# Side-chain substitutions in a minibinder against a DUF2087 protein

The target was an archaeal DUF2087 domain-containing protein, or possibly one domain of it. Its site was almost entirely helical, with a mix of hydrophobic and charged side chains.

Target sequence: MSRLKGLWTILGDIDDPGEREELALVATAIQVHFPDGAVRERSVVEFMAIRFRWPASRTRRRLDALVSLGVLRCTRDLADNWTKVFQVVDRPHVPAAAAVELGA

The starting minibinder, 93 residues long: MSEKERVREAAKRFLRMLGADAPEDFELIDRFVDKGWEEVEKQEDPEKRRDAMFAMLFWGIGAVVLAKLEGSEEEAEEFLEEFRRAARRRRAQ

Predicted complex (target, then binder):
């Protein structure tokens, strides 16, 4: 299953249209504009602020939600001041706990 | 402007902001909206109709991005069916 198709299927189970749209926007921005697997939080925050005028807190909240959904993996780079780094999961699927919380 | 045209224009604005604004991207979203609109028309409840319109945006944009990044219109047709399934499920609620 392609990474993008799996991601969209996971997001499609979200009932709230606004939440679904915002999560899709962040995930798509990462896939289209940062294709090399790993992207720093600051880069995503800047992109969303410039292109969509999002406050940084909104972008961070959606990134955290995508991690909870199993769409993204988050690590921290100790050599770069513990900066958060996000990566799209190659075979995304909703973890059982997250699926229960989202009402799937 | 009709509801259908509002959805079409919203989808194209979203695609443009994502950088998926080639003529073939817009042609695909136009076909998606045209093929899927019958399902929106079946929604009698205003809230369910609105939800179907948002679902069309979501799956339609996904179809374009998927086709653009992976080059497969077959997968775009799968998303049209996913939209129809979601709208039918909402209608039944």
């Amino acid at each position: 299953m392609s990474r993008l198709k799996g991601l969209w299927t996971i997001l499609g189970d979200i009932d709230d249209p606004g939440e679904r749209e915002e999560l899709a926007l962040v995930a798509t921005a990462i896939q289209v504009h940062f294709p090399d697997g790993a992207v720093r939080e600051r880069s995503v925050v800047e992109f969303m602020a410039i292109r969509f005028r999002w406050p940084a807190s909104r972008t961070r909240r959606r990134l955290d939600a995508l991690v909870s959904l199993g769409v993204l993996r988050c690590t921290r780079d100790l050599a770069d001041n513990w900066t958060k780094v996000f990566q799209v999961v190659d075979r995304p699927h909703v973890p059982a706990a997250a699926a229960v919380e989202l009402g799937a | 402007m009709s509801e259908k045209e509002r959805v079409r224009e919203a989808a194209k604005r979203f695609l443009r902001m994502l950088g998926a604004d080639a003529p073939e991207d817009f042609e695909l979203i136009d076909r998606f909206v045209d093929k899927g609109w019958e399902e929106v028309e079946k929604q009698e409840d205003p809230e369910k109709r609105r939800d179907a319109m948002f679902a069309m945006l979501f799956w339609g944009i996904g179809a374009v991005v998927l086709a653009k990044l992976e080059g497969s219109e077959e997968e775009a047709e799968e998303f049209l069916e996913e939209f129809r399934r979601a709208a039918r499920r909402r209608r039944a609620q």

Every structure and binding outcome here was a computational prediction, and none came from an assay. Each candidate was built on the best design so far, called the reference, and compared with it. All substitutions were in the binder.

## Phe79→Val

Phe79, on binder helix 4, rested against the target's Lys5 and Trp8. Flag on Phe79→Val: a large predicted affinity loss. The candidate could not be placed reliably on the target, so its contacts were unknown, but valine was probably too short to replace the ring.

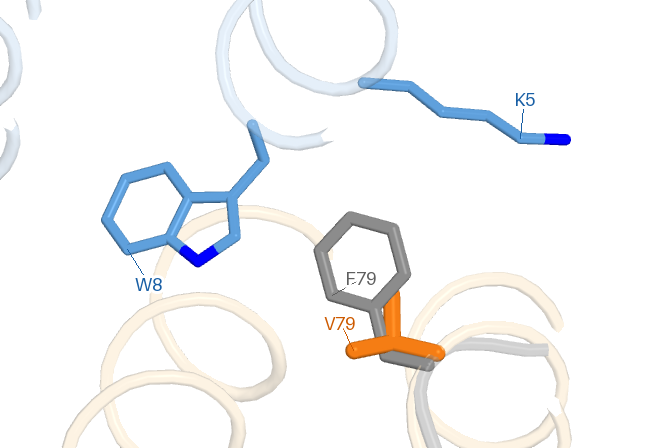
Phe79→Val overlaid on the earlier pose near target Lys5 and Trp8, with the old side chain gray, the new one orange and target residues blue. The close-ups each come from a single predicted structure, whose polar contacts are dashed; some don't hold up in repeat predictions, and the text doesn't count them.

## Gly62→Tyr

Gly62, on helix 3, only grazed the target's Trp8. For the Gly62→Tyr candidate, the interface was predicted to bind far worse. No dependable complex emerged, perhaps because a spot occupied by glycine left no room for a ring.

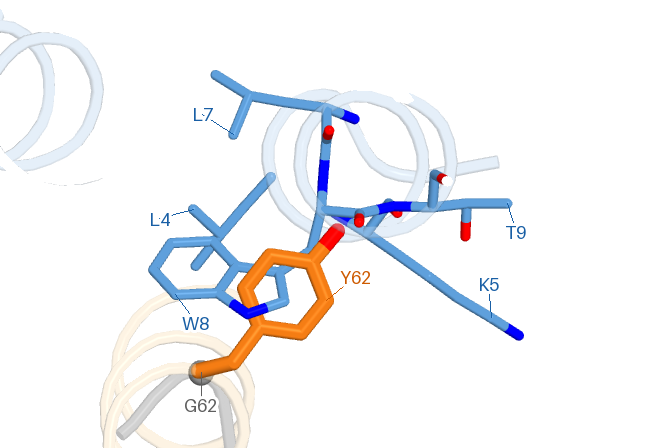
Gly62→Tyr overlaid on the earlier pose, near target Leu4, Lys5 and Trp8.

## Leu66→Ala

Leu66, on helix 3, lay against the target's Leu4. Taken on its own, Leu66→Ala appeared to favor modelled binding, and this candidate became the reference. Alanine hardly reached Leu4, but binder Phe79 now did, and binder Glu75 hydrogen-bonded to target Ser2. Removing bulk may have let helix 4 settle closer.

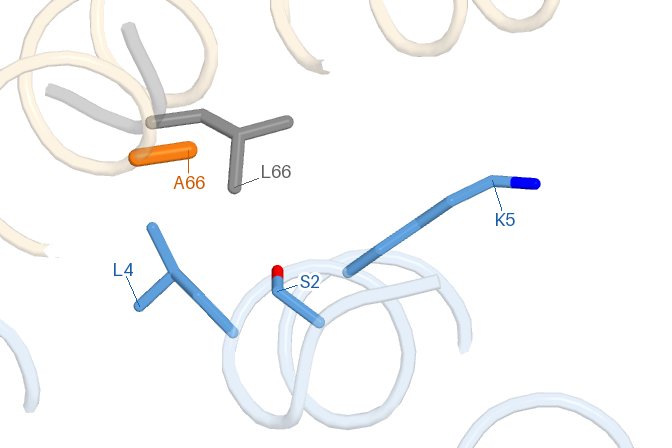
Leu66→Ala with target Ser2, Leu4 and Lys5.

## Phe58→Tyr

Phe58, on helix 3, nestled among the target's Trp8, Leu11, Gly12, Arg20 and Ala24, its backbone hydrogen-bonded to Trp8. So here was the deal with Phe58→Tyr: predicted binding was far worse. Tyrosine kept those contacts and added hydrogen bonds to the target backbone at Trp8 and Gly12, so the contacts did not explain the loss. Burying a hydroxyl may have cost more than those bonds repaid.

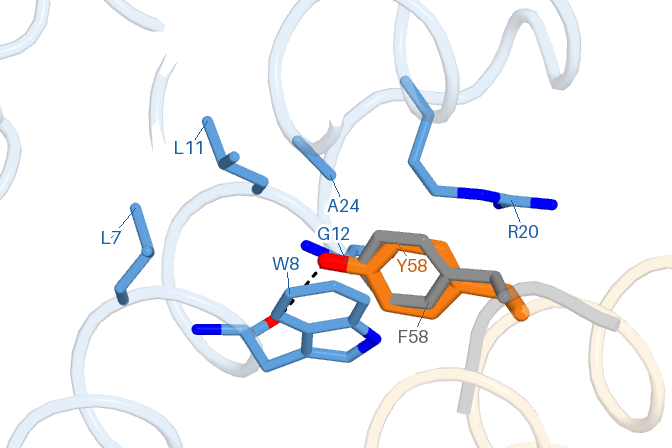
Phe58→Tyr among target Trp8, Leu11, Gly12, Arg20 and Ala24.

## Glu75→Ala + Phe79→Val

On helix 4, Glu75 hydrogen-bonded to target Ser2, while Phe79 covered target Leu4, Lys5 and Trp8. Flag on this pair: a steep drop in predicted affinity. The binding geometry was unresolved. Valine at 79 had been damaging alone and could account for the result.

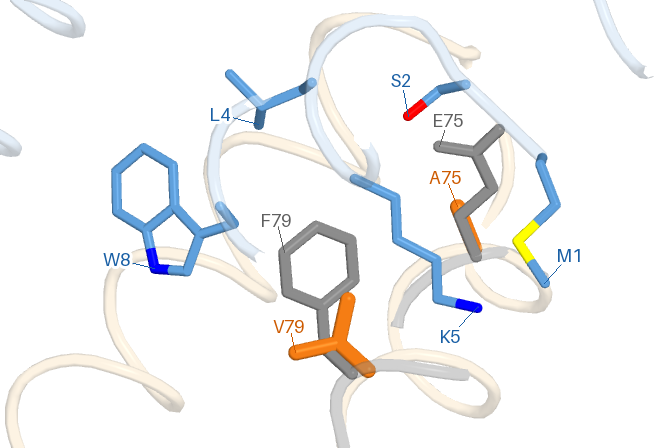
Glu75→Ala + Phe79→Val overlaid on the earlier pose, near target Ser2, Leu4, Lys5 and Trp8.

## Ala86→Arg

Ala86, farther along helix 4, had no consistent contact with the target. For the Ala86→Arg candidate, the interface was computed to bind better, making it the reference. Arginine formed a salt bridge with target Asp13 and a hydrogen bond to the backbone of target Gly12. Its reach and positive charge likely suited that acidic spot. Meanwhile, binder Glu75 left target Ser2 and, along with binder Glu70, touched target Met1.

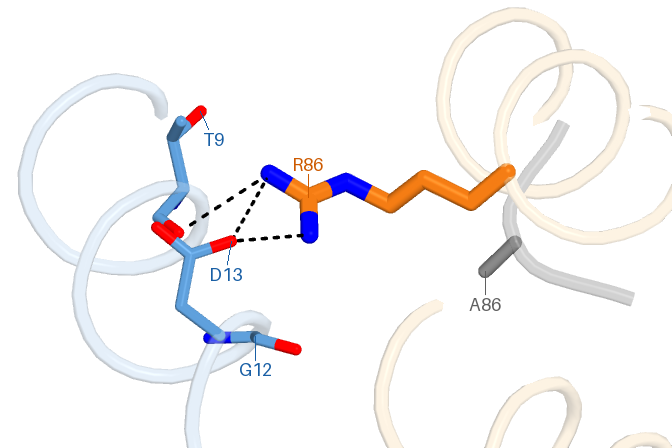
Ala86→Arg with target Thr9, Gly12 and Asp13.

## Phe79→Asn

Binder Phe79 still lay across the target's Leu4, Lys5 and Trp8. On its own, Phe79→Asn appeared to strongly disfavor predicted binding. No trustworthy arrangement was found. A small polar amide was presumably a poor substitute for a broad hydrophobic face.

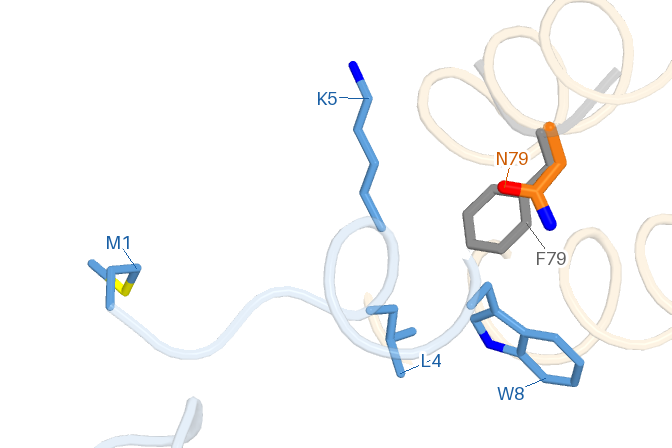
Phe79→Asn with target Met1, Leu4, Lys5 and Trp8.

## Phe58→Ile + Glu75→Phe

Phe58 filled the space between target Trp8 and Ala24, and Glu75 touched target Met1. The deal with this candidate: it was expected to bind far worse. Its position on the target was uncertain. Losing the ring at 58 seemed the likelier cause, though neither substitution was tested alone.

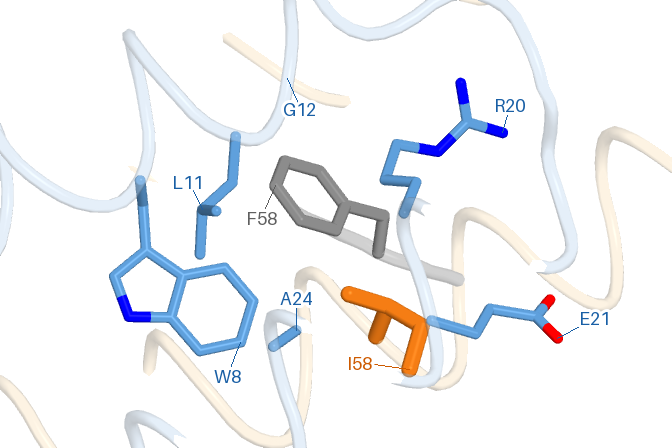
Phe58→Ile with target Trp8, Leu11, Gly12, Arg20 and Ala24.

## Trp59→Tyr + Glu75→Ala

Trp59, on helix 3, leaned on the target's Trp8, and Glu75 on its Met1. Flag on the combination: a large computed affinity loss. Both new residues kept those partners, but binder Glu78 lost its salt bridge to target Lys5, and binder Arg86 came near the like-charged target Arg20. This candidate alone could not show which substitution was responsible.

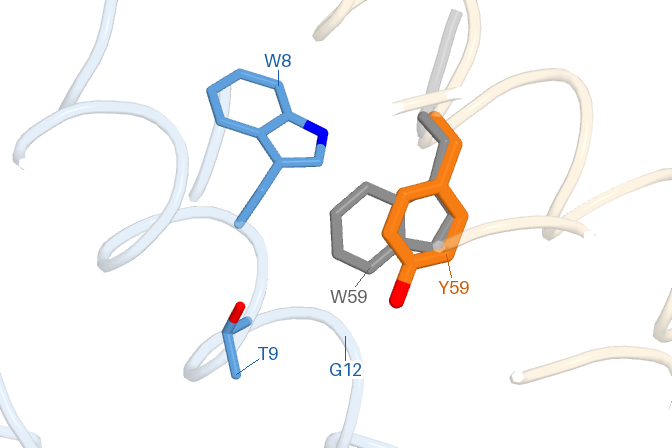
Trp59→Tyr with target Trp8, Thr9 and Gly12.

## Trp59→Tyr

Here Trp59, the neighbor of target Trp8, changed while binder Glu75 stayed. For this candidate, the interface was again predicted to bind far worse, so Trp59→Tyr was enough for a large loss. Tyrosine still met Trp8, but binder Arg86 approached target Arg20 and lost its bridge to Asp13. The larger indole may have maintained a spacing that kept the charges well paired.

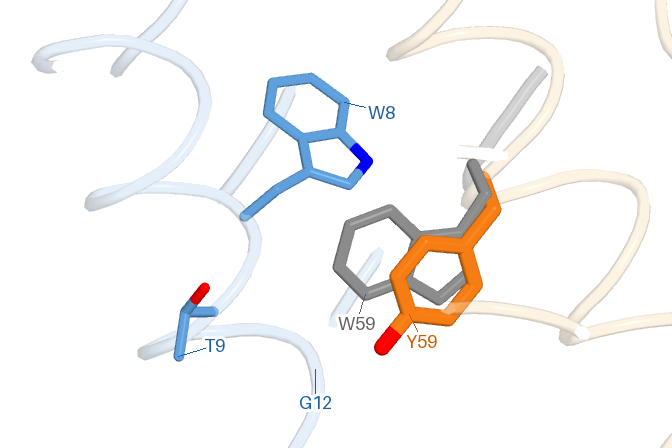
Trp59→Tyr beside target Trp8, Thr9 and Gly12.

## Ala20→Leu

Ala20 sat in a binder loop, without lasting target contact. Taken alone, Ala20→Leu appeared to favor computed binding, and it was carried forward. Leucine just brushed target Val32, while binder Phe14 picked up contact with target Glu21. Extra hydrophobic surface may have helped, though so light a touch was a thin explanation.

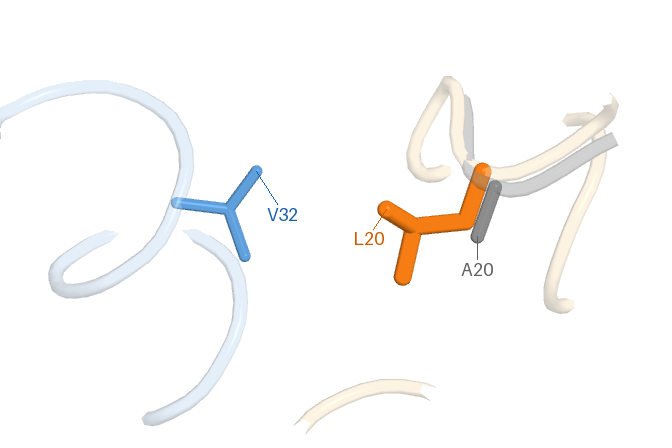
Ala20→Leu with target Val32.

## Ala10→Arg + Phe14→Leu

On helix 1, Ala10 made no regular target contact, while Phe14 pressed against target Glu21 and Leu25. Here was the deal with this pair: it bound better in the prediction and became the reference. Arg10 formed a salt bridge with Glu21, and Leu14 kept both of the ring's partners. The new charge pair was a plausible reason, but the two contributions were never separated.

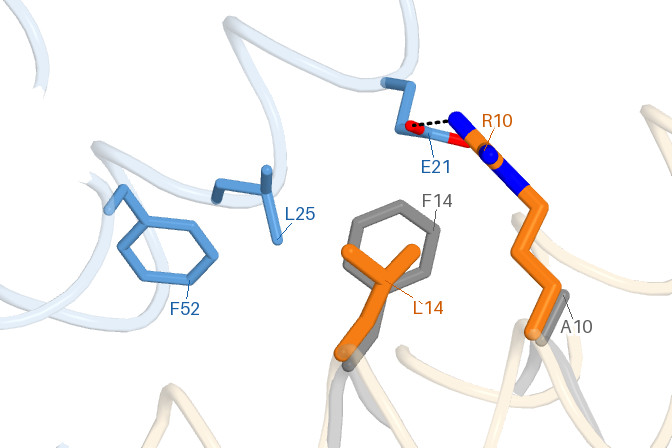
Ala10→Arg + Phe14→Leu with target Glu21, Leu25 and Phe52.

## Phe79→Glu

Phe79 again started out against target Leu4, Lys5 and Trp8. Flag on Phe79→Glu: a sharp fall in expected affinity. Glutamate only skimmed Lys5 despite their opposite charges, and the binder shifted. Among other changes, its Asp51 gained a salt bridge to target Arg20, while its Phe58 lost the backbone hydrogen bond to Trp8. Charge apparently could not replace the ring's packing.

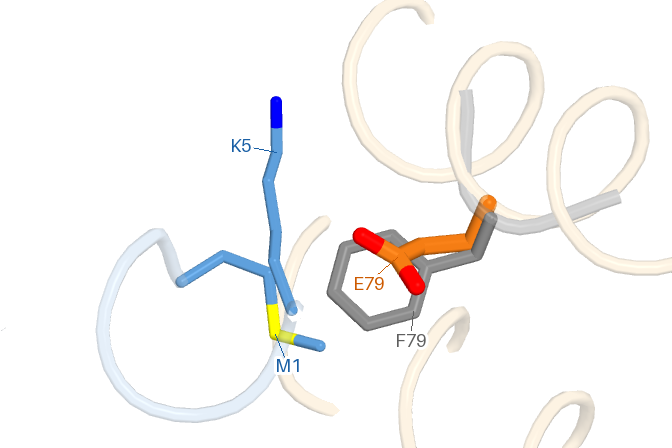
Phe79→Glu near target Met1 and Lys5, with the old binder overlaid on the new pose.

## Glu70→Asp

Glu70, on helix 3, had no persistent target partner in this reference. For the Glu70→Asp candidate, modelled binding was about the same, and the reference stood. Aspartate found no partner either, which probably made the shortening immaterial.

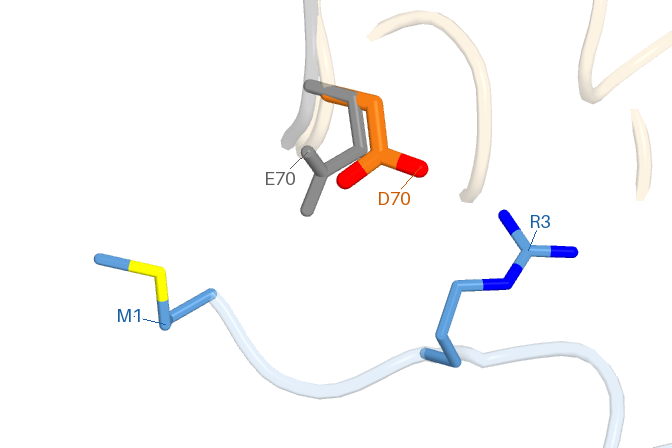
Glu70→Asp with target Met1 and Arg3.

## Asp51→Leu + Ala55→Leu

Asp51 and Ala55, both on helix 3, made only glancing contact with target Arg20. Taken together, the substitutions appeared neutral for predicted binding and were not kept. Leu51 settled against target Pro17, while Leu55 still scarcely met Arg20. Added hydrophobic bulk seemed to buy little here.

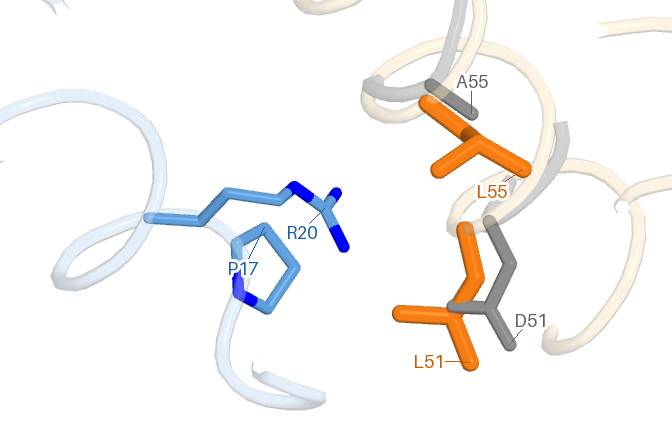
Asp51→Leu + Ala55→Leu with target Pro17 and Arg20.

## Arg10→Phe + Phe79→Ser

Arg10 paired with target Glu21, and Phe79 spanned target Leu4, Lys5 and Trp8. So here was the deal: this candidate was predicted to bind far worse. Phe10 merely grazed Glu21, binder Leu14 lost touch with it, and Ser79 held no stable contact. Both substitutions could have hurt, although earlier candidates suggested that losing Phe79 would suffice.

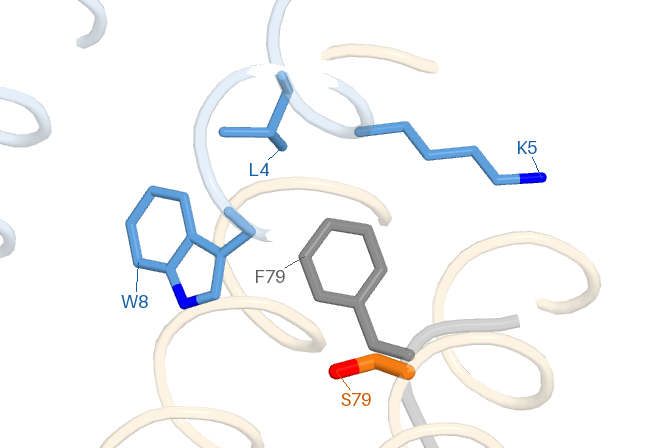
Phe79→Ser with target Leu4, Lys5 and Trp8.

## What this target wanted from a binder

The best design carried Ala10→Arg + Phe14→Leu + Ala20→Leu + Leu66→Ala + Ala86→Arg. It was predicted to bind far better than the start, with a confidently modelled interface.

Its sequence: MSEKERVRERAKRLLRMLGLDAPEDFELIDRFVDKGWEEVEKQEDPEKRRDAMFAMLFWGIGAVVAAKLEGSEEEAEEFLEEFRRRARRRRAQ

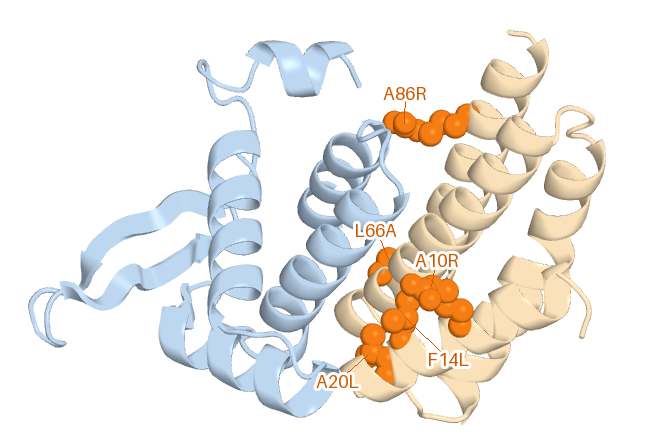
The final complex, with the target pale blue, the binder pale orange and side chains that differ from the start as orange spheres.

The predictions favored an aromatic core around target Trp8, made of binder Phe58, Trp59 and Phe79. Every candidate that altered one fared far worse, even with tyrosine at 58 or 59. Binder Leu14, Met17, Leu18 and Val65 extended the hydrophobic surface across target Leu25, Thr28 and Phe52.

Around that core, the favored design paired opposite charges: binder Arg86 with target Asp13, binder Glu78 with target Lys5, and binder Arg10, introduced only alongside Leu14, with target Glu21. The predictions also preferred alanine to leucine at binder position 66, and the reverse at 20. They argued against a bulky ring at 62 and, most consistently, against smaller, polar or acidic replacements for Phe79.